Minibinder variants against heat shock protein HspQ

The target is HspQ, a heat shock protein from bacteria of the phylum Pseudomonadota. The site runs along its N-terminal tail and the strand that follows, crosses a hydrophobic patch beside a short acidic strand, and reaches a helix near the C-terminus.

Target sequence: MKKITINTAKFMIGQIVHHRRHDYRGVIVDVDSVFSGTNRWYSVMAKSKPPKNMPWYHILVDGEEHMTYVAERNLDHDMTSDPVDHPLLDLFFNERAKRLYYNSGSILN

Starting design, an 88-residue minibinder: SLYRPPILIDNAGAIEALKRAQTFEDLARLLKSVLSPEDRREAIEYLKGLREEPRDGLPVHVYIKGKFFLVALTKEEVDELIRLLEEN

A model of the two together, with the target as the first chain:
Amino acid sequence: MKKITINTAKFMIGQIVHHRRHDYRGVIVDVDSVFSGTNRWYSVMAKSKPPKNMPWYHILVDGEEHMTYVAERNLDHDMTSDPVDHPLLDLFFNERAKRLYYNSGSILN
Amino acid sequence: SLYRPPILIDNAGAIEALKRAQTFEDLARLLKSVLSPEDRREAIEYLKGLREEPRDGLPVHVYIKGKFFLVALTKEEVDELIRLLEEN
């Protein structure tokens, strides 16, 4: 009998978050149940050694053109309510209410 | 590249059932019991899109009354879930 892994995620797709250590903000566009990168990436990039067995988030970084991959432990809620400026934003969302980006109308399929 | 709506469940009772689920069969039974026909069609569309991911261990996104759950399924399990949700 195969077991499945279910994790509760603190943040949802479209939510604006703030990175605790690097003091930047961004919007979540995807989330993995657990760390899904390579061991090499983790040893090089994840210097704080955050736990792998929690959600890890794909983030469009406000004011930049790149994305980051961040463990849940390194993120906080964003309290500013300012919009996120990112060239890829409109590929994922068409509207915003307060601190949440989303798609209205459901016709994007 | 466009984000598809994840599986949405407007039934707070499903939270505890999902937390207790240990097997794929537990998950499938829960989803069949709580999703309306319209919600099943949307869930199937989401799962088909997720199936396009090149990775093993696909993160199925489930929202229940404002709580966000991530269920790691293989591509085979996603295919089976689609088939089960297509049944009446």

The structures and binding changes given for each variant are computed, not measured.

In the starting design, binder strand 2 pairs with the target's N-terminal strand, with backbone hydrogen bonds from binder F68, L70 and A72 to target A9, N7 and T5, respectively. Binder Q22 adds another to target I4. Around this pairing, binder side chains cover target I4, I6, M12, I13 and V31, while binder L2 reaches target L91. Each variant is made from, and compared with, the best design so far, called the template.

Variant 1. The substitutions L18M and R55K together are predicted to be deleterious. In the template, binder L18 in helix 1 rests against target I6, while the loop residue R55 has no steady partner. Both changes are conservative: methionine stays hydrophobic and lysine keeps the positive charge, though it offers fewer hydrogen bonds than arginine. The variant cannot be placed reliably on the target, so its contacts are unknown, and this result alone does not separate the two substitutions.

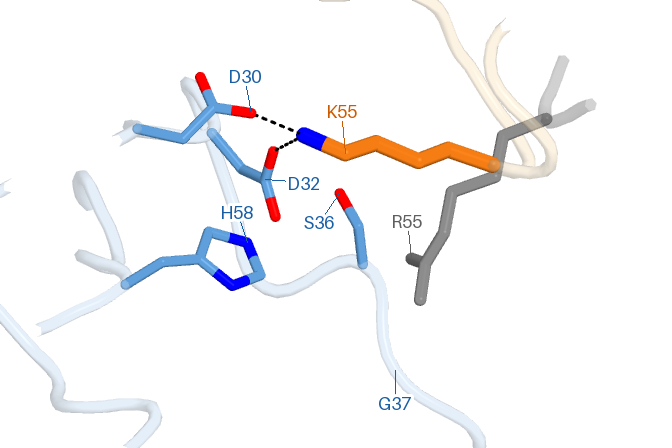
R55K near target D30, D32, S36 and H58, with the old side chain in gray, the new one in orange and target residues in blue. Each close-up shows one of several predicted models, with close polar atoms joined by dashes; the text follows the consensus of the predictions, so the two can differ.

Variant 2. With R4S and Y63I, predicted binding is reduced. Binder R4, in the N-terminal loop, makes no consistent contact, whereas Y63 in strand 1 lies against target M12. No dependable complex emerges for the variant. A short, branched isoleucine may fail to reach a methionine that the aromatic ring covers, although loss of the arginine could also contribute.

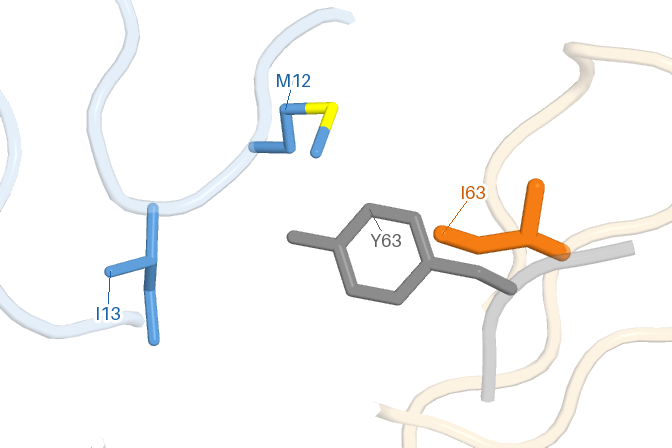
Y63I beside target M12 and I13.

Variant 3. Introducing two tryptophans, L18W and F68W, is predicted to be harmful. Binder L18 contacts target I6, and F68 in strand 2 sits among target A9, F11, M12 and V31. The variant's binding mode is uncertain. Both positions remain hydrophobic, so a plausible reading is that the bulky indole does not fit at one or both.

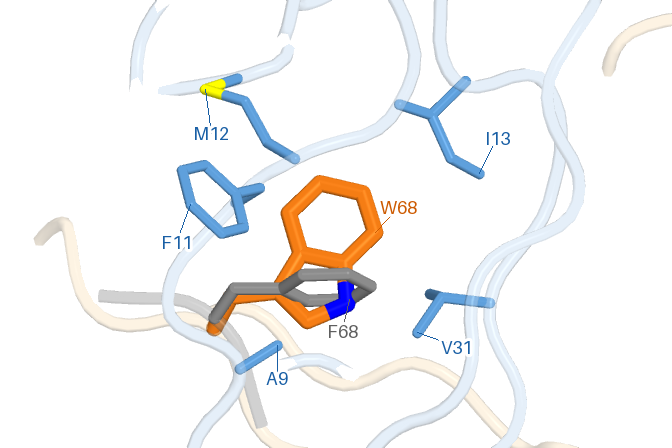
F68W among target A9, F11, M12, I13 and V31.

Variant 4. The single substitution F69T is predicted to be damaging. In the template, this strand 2 phenylalanine lies across target I6 and T8; with threonine, the binder has no well-defined position on the target. Threonine generally suits a strand, so the likelier problem is the loss of the broad ring that covers the neighboring target side chains.

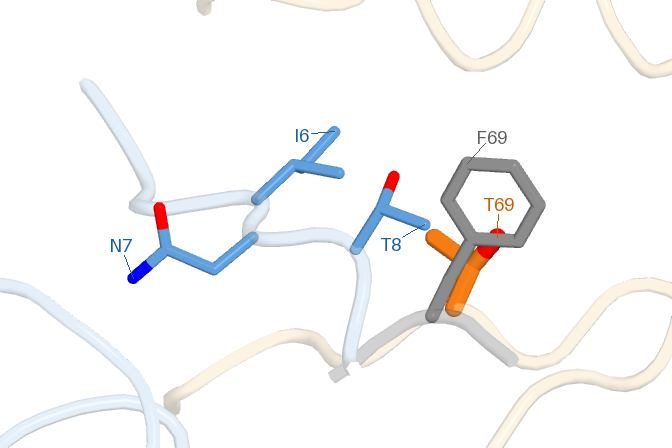
F69T opposite target I6, N7 and T8.

Variant 5. P59Y combined with F68Q is computed to be unfavorable. Binder P59, in strand 1, only grazes target V31, D32 and S33, while F68 occupies the hydrophobic patch around target F11 and M12. The new contacts cannot be read with confidence. Glutamine would put a polar amide against nonpolar side chains, and tyrosine could crowd the space around position 59. Either might account for the result.

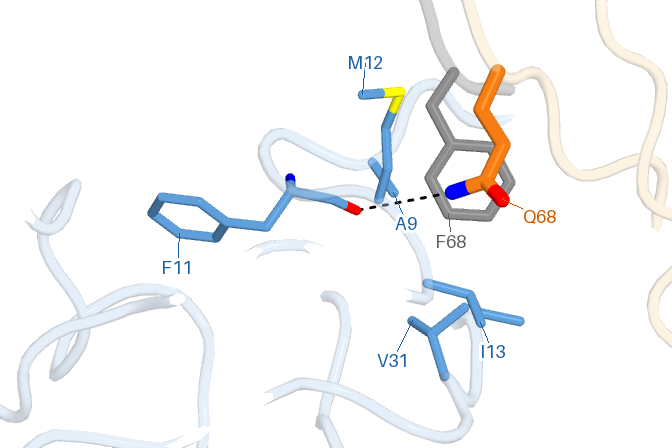
F68Q with target A9, F11, M12, I13 and V31.

Variant 6. Predicted binding is reduced by L27H alone. Binder L27, in helix 2, makes a hydrophobic contact with target I4, and the histidine variant yields no trustworthy arrangement of the two chains. A flat, polar imidazole is probably a poorer partner for isoleucine, and it may also disturb the binder's own helix packing.

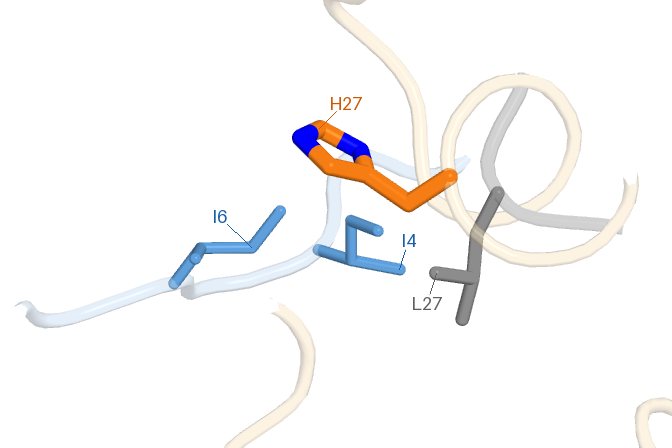
L27H near target I4 and I6, with the variant laid onto the template's pose.

Variant 7. V71R is predicted to be deleterious. Binder V71 lies in strand 2 against target I6, between two residues that hydrogen bond to the target's backbone. Where the variant would sit is unclear. A long, charged arginine is likely hard to accommodate in this nonpolar spot, and it could disrupt the strand pairing on either side.

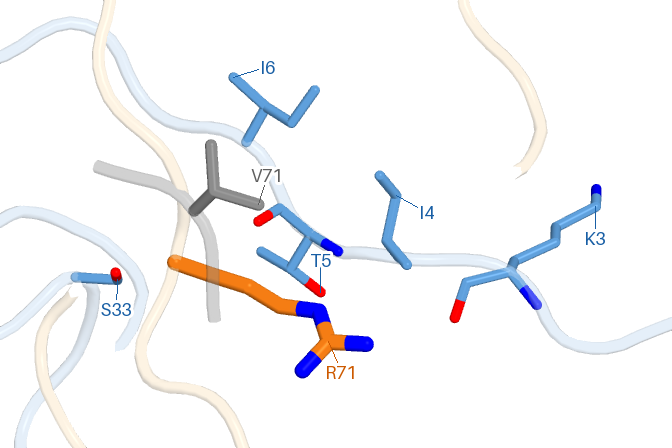
V71R near target K3, I4, T5, I6 and S33, with the variant superimposed on the template's pose.

Variant 8. The pair L2K and F69Y is predicted to be harmful. In the template, binder L2 in the N-terminal loop touches target L91, and F69 covers target I6 and T8. Lysine brings a charge to a leucine-leucine contact, whereas tyrosine keeps the ring and adds a hydroxyl. Without a reliable structure for the variant, neither can be singled out here. The starting design remains the template.

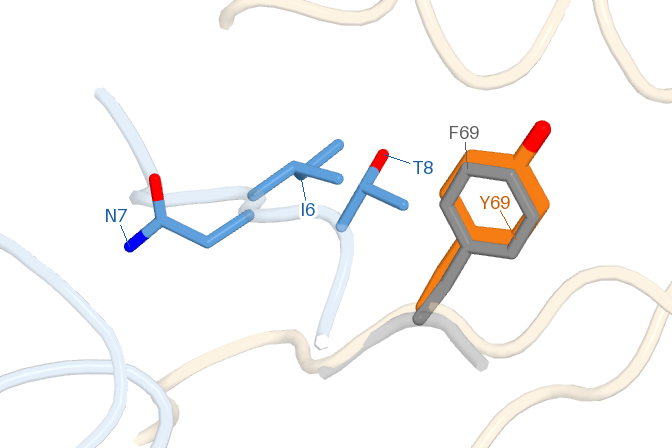
F69Y alongside target I6, N7 and T8.

Variant 9. F24V together with G57I is predicted to be beneficial. Binder F24, in helix 2, only brushes target K2 and I4, and valine keeps just the light contact with I4. The loop residue G57 has no stable contact, while isoleucine there just reaches target S36. Elsewhere, binder L73 takes over from L27 in packing against target I4. These small changes do not clearly explain the gain, which might come from repacking near the target's tail or from a stiffer binder loop. Both substitutions are carried forward.

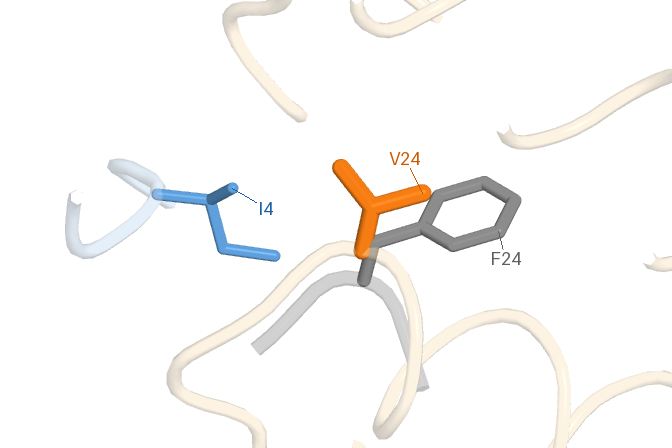
F24V next to target I4.

Variant 10. On the new template, L2Q is computed to be unfavorable. Binder L2 now nestles against target L91 and F92 and forms a backbone hydrogen bond with L91, whereas glutamine holds no steady contact. Its neighbors let go as well: binder S1 loses a hydrogen bond to the backbone of target F92, and binder Y3 leaves target I13. A new salt bridge from binder E77 to target K2 evidently does not compensate. The leucine appears to anchor the binder's N-terminus on a hydrophobic surface.

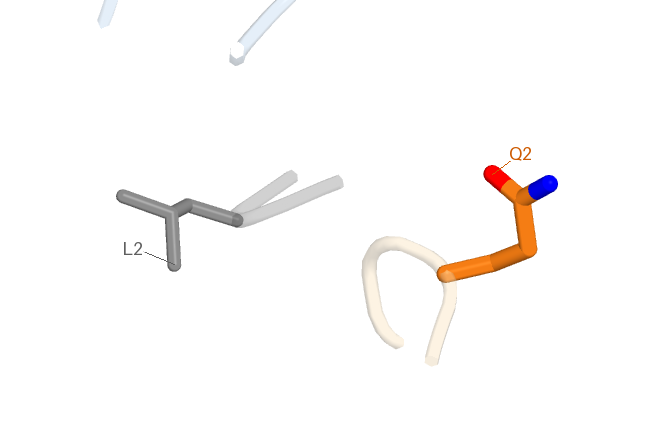
L2Q with the template binder laid onto the variant's pose, where no target residue is near enough to be drawn.

Variant 11. H61N with Y63L is predicted to be severely damaging. Both positions are in binder strand 1. H61 lies against target V31 and hydrogen bonds to its backbone, and Y63 contacts target L108 in this template. The variant has no convincing placement. Asparagine may be too short to reproduce both roles of the histidine, and leucine lacks the reach and flat face of tyrosine, but their shares of the loss are unknown.

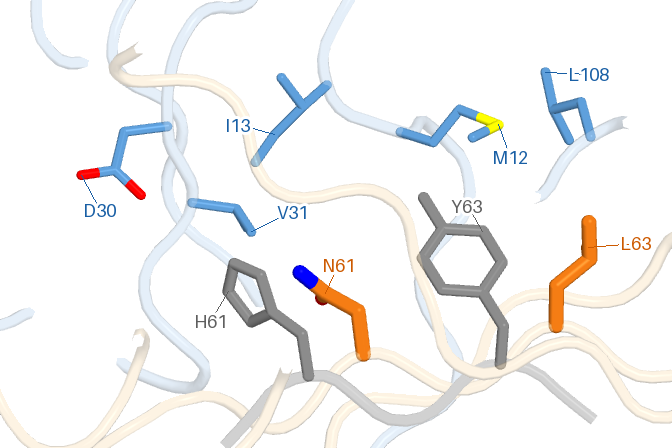
H61N and Y63L with target M12, I13, D30, V31 and L108.

Variant 12. With L2M and Q22I, predicted binding is reduced. Methionine at binder position 2 loses the leucine's contacts with target L91 and F92. Isoleucine at loop position 22 keeps the backbone hydrogen bond to target I4 and the packing against target K3, and adds a contact with target M1. The contacts therefore point to L2M, suggesting that shape matters there as well as hydrophobicity, although the substitution is not tested alone.

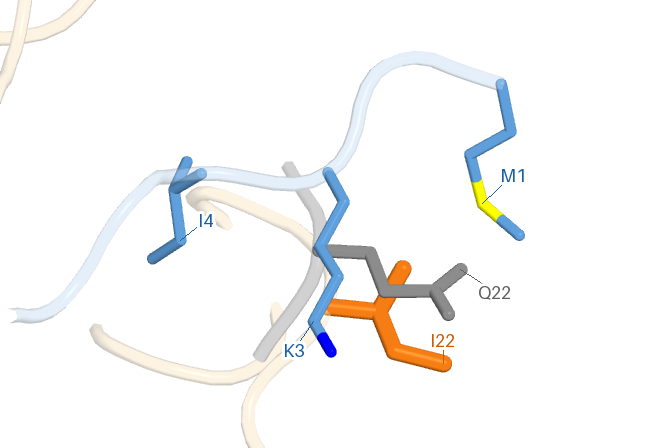
Q22I beside target M1, K3 and I4.

Variant 13. L2V plus T23S is predicted to be strongly deleterious. In the template, binder L2 holds target L91 and F92, and the loop residue T23 leans on target M1. Each substitution removes one carbon, and the resulting complex is too uncertain to interpret. Valine may not reach the target helix, which would fit the other replacements of L2, but serine may also give up useful packing.

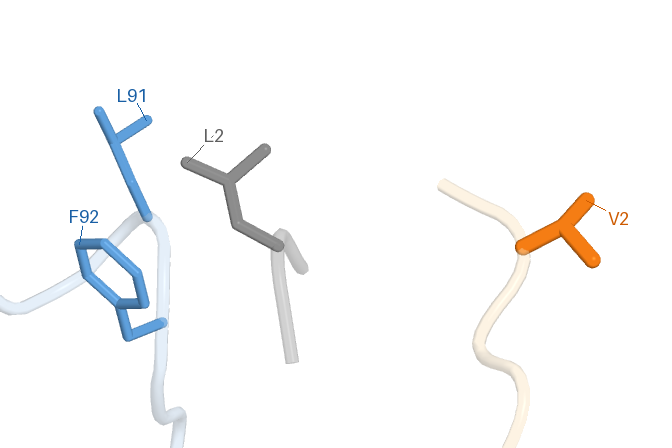
L2V near target L91 and F92, with the variant overlaid on the template's pose.

Variant 14. L18M by itself is predicted to be highly advantageous. Methionine in helix 1 contacts target I6, just as leucine does. The differences appear in strand 2, where binder F68 gains a contact with target I13 and the backbone of binder L70 hydrogen bonds to target S33. The flexible, unbranched side chain may fit around target I6 in a way that lets the strand settle better. This casts suspicion on R55K in variant 1, though the template there is different. L18M joins the template.

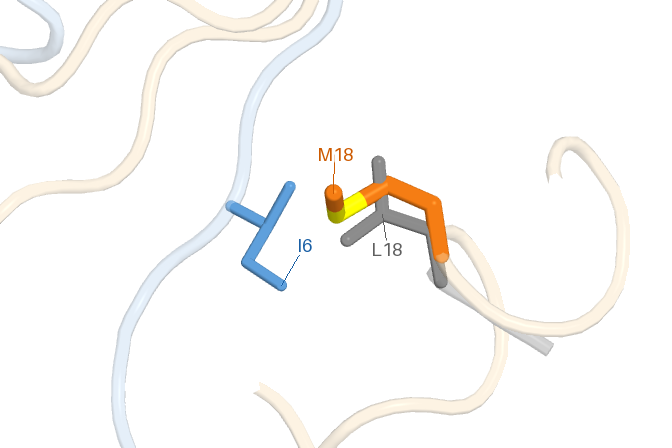
L18M against target I6.

Variant 15. With L50R and L70V, predicted binding is improved. Binder L50, in helix 3, has no regular target partner, but arginine there forms a salt bridge with target D30. In strand 2, valine keeps the hydrogen bonds from its backbone to target N7 and S33 and the packing against target V31 and S33, while trading contacts with target A9 and P55 for one with D32. Binder Y3 gains target N103, binder H61 replaces F68 against target I13, and binder P59 loses target D32. Charge complementarity and valine's preference for strands are both plausible causes. The two substitutions are carried forward together.

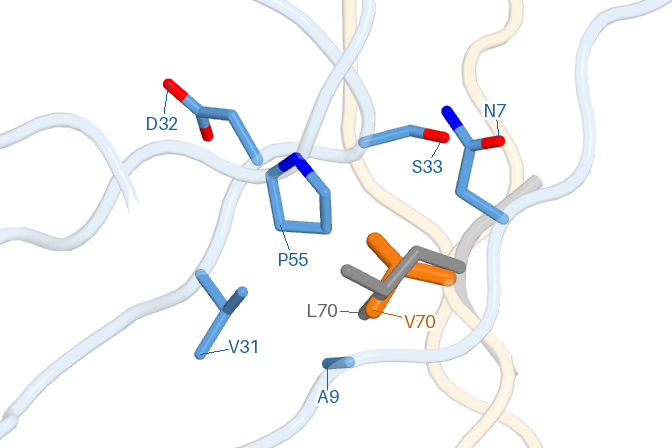
L70V among target N7, A9, V31, D32, S33 and P55.

Variant 16. E25F is predicted to be neutral. Neither glutamate nor phenylalanine at this helix 2 position makes a lasting contact with the target, which probably explains why so large a chemical change matters so little. The template keeps its glutamate.

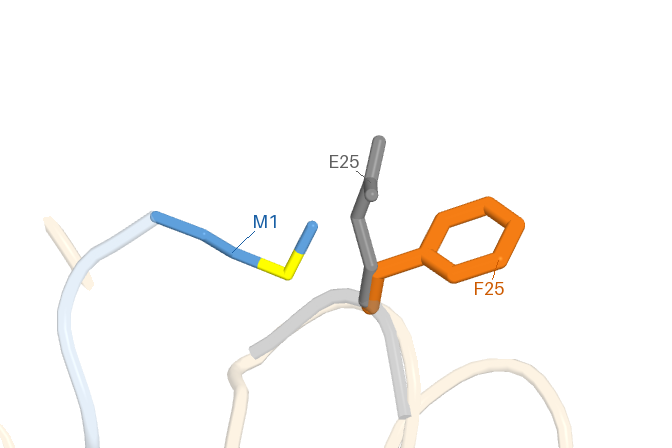
E25F in the vicinity of target M1.

Variant 17. F69Y alone is predicted to be tolerated, with binding essentially unchanged. Tyrosine lies against target I6 as phenylalanine does. Elsewhere, binder Y3 gains target Y102 and binder F68 gains target F11, while binder T23 loses target M1. Set beside F69T, this suggests that the ring is what matters at position 69. It also makes L2K the likelier cause in variant 8, allowing for the different template. The substitution is not retained.

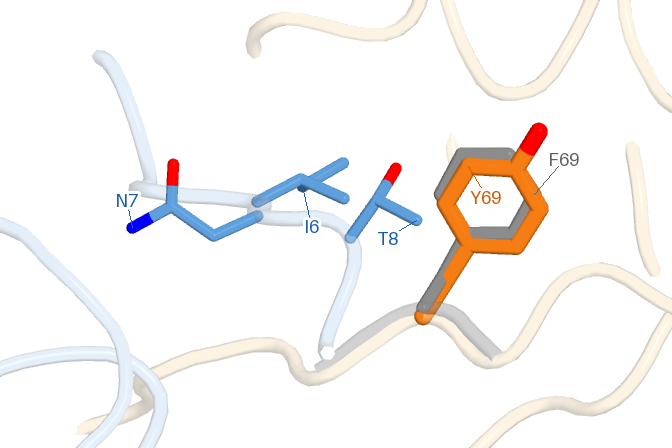
F69Y facing target I6, N7 and T8.

The best design in the series is variant 15, which carries L18M, F24V, L50R, G57I and L70V. Its predicted binding is greatly improved over the starting design, and its interface is modelled with confidence.

Final sequence: SLYRPPILIDNAGAIEAMKRAQTVEDLARLLKSVLSPEDRREAIEYLKGRREEPRDILPVHVYIKGKFFVVALTKEEVDELIRLLEEN

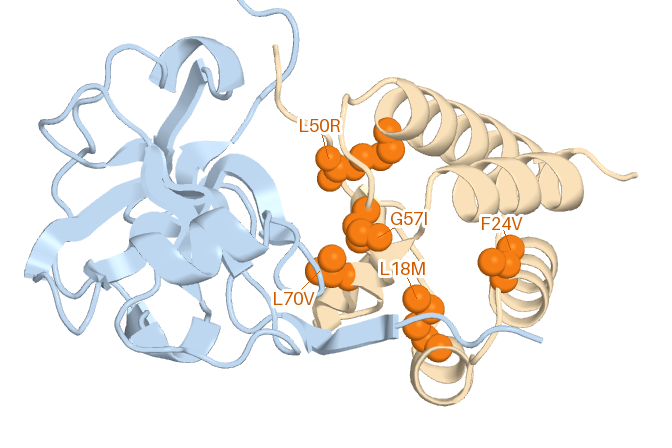
The whole final complex, with the target in pale blue, the binder in pale orange and the side chains that differ from the start as orange spheres.

Against HspQ, the predictions favor a binder that pairs a strand with the target's N-terminal strand and surrounds that pairing with well-fitted hydrophobic side chains. Binder positions 22, 68, 70 and 72 supply the backbone hydrogen bonds. Target I6 is best covered by methionine at binder position 18, phenylalanine or tyrosine at 69 and valine at 71, while target I4 meets leucines at binder positions 27 and 73. Binder H61, Y63, F68 and V70 cover the patch around target M12, I13 and V31, with the histidine also bonding to the target's backbone. Leucine at binder position 2 holds target L91 and F92, and every variant that replaces it has reduced predicted binding. The acidic target D30 and D32 are met by binder R50 and R55 in the final model, although neither arginine is tested alone.

The predictions disfavor polar or charged replacements at binder positions 2, 27 and 71, and loss of the ring at 69. Paired substitutions also argue, less directly, against tryptophan or glutamine at 68, tryptophan at 18, and smaller side chains at 61 and 63. Added hydrophobic bulk that does not engage the target, as at binder position 25, brings no predicted benefit.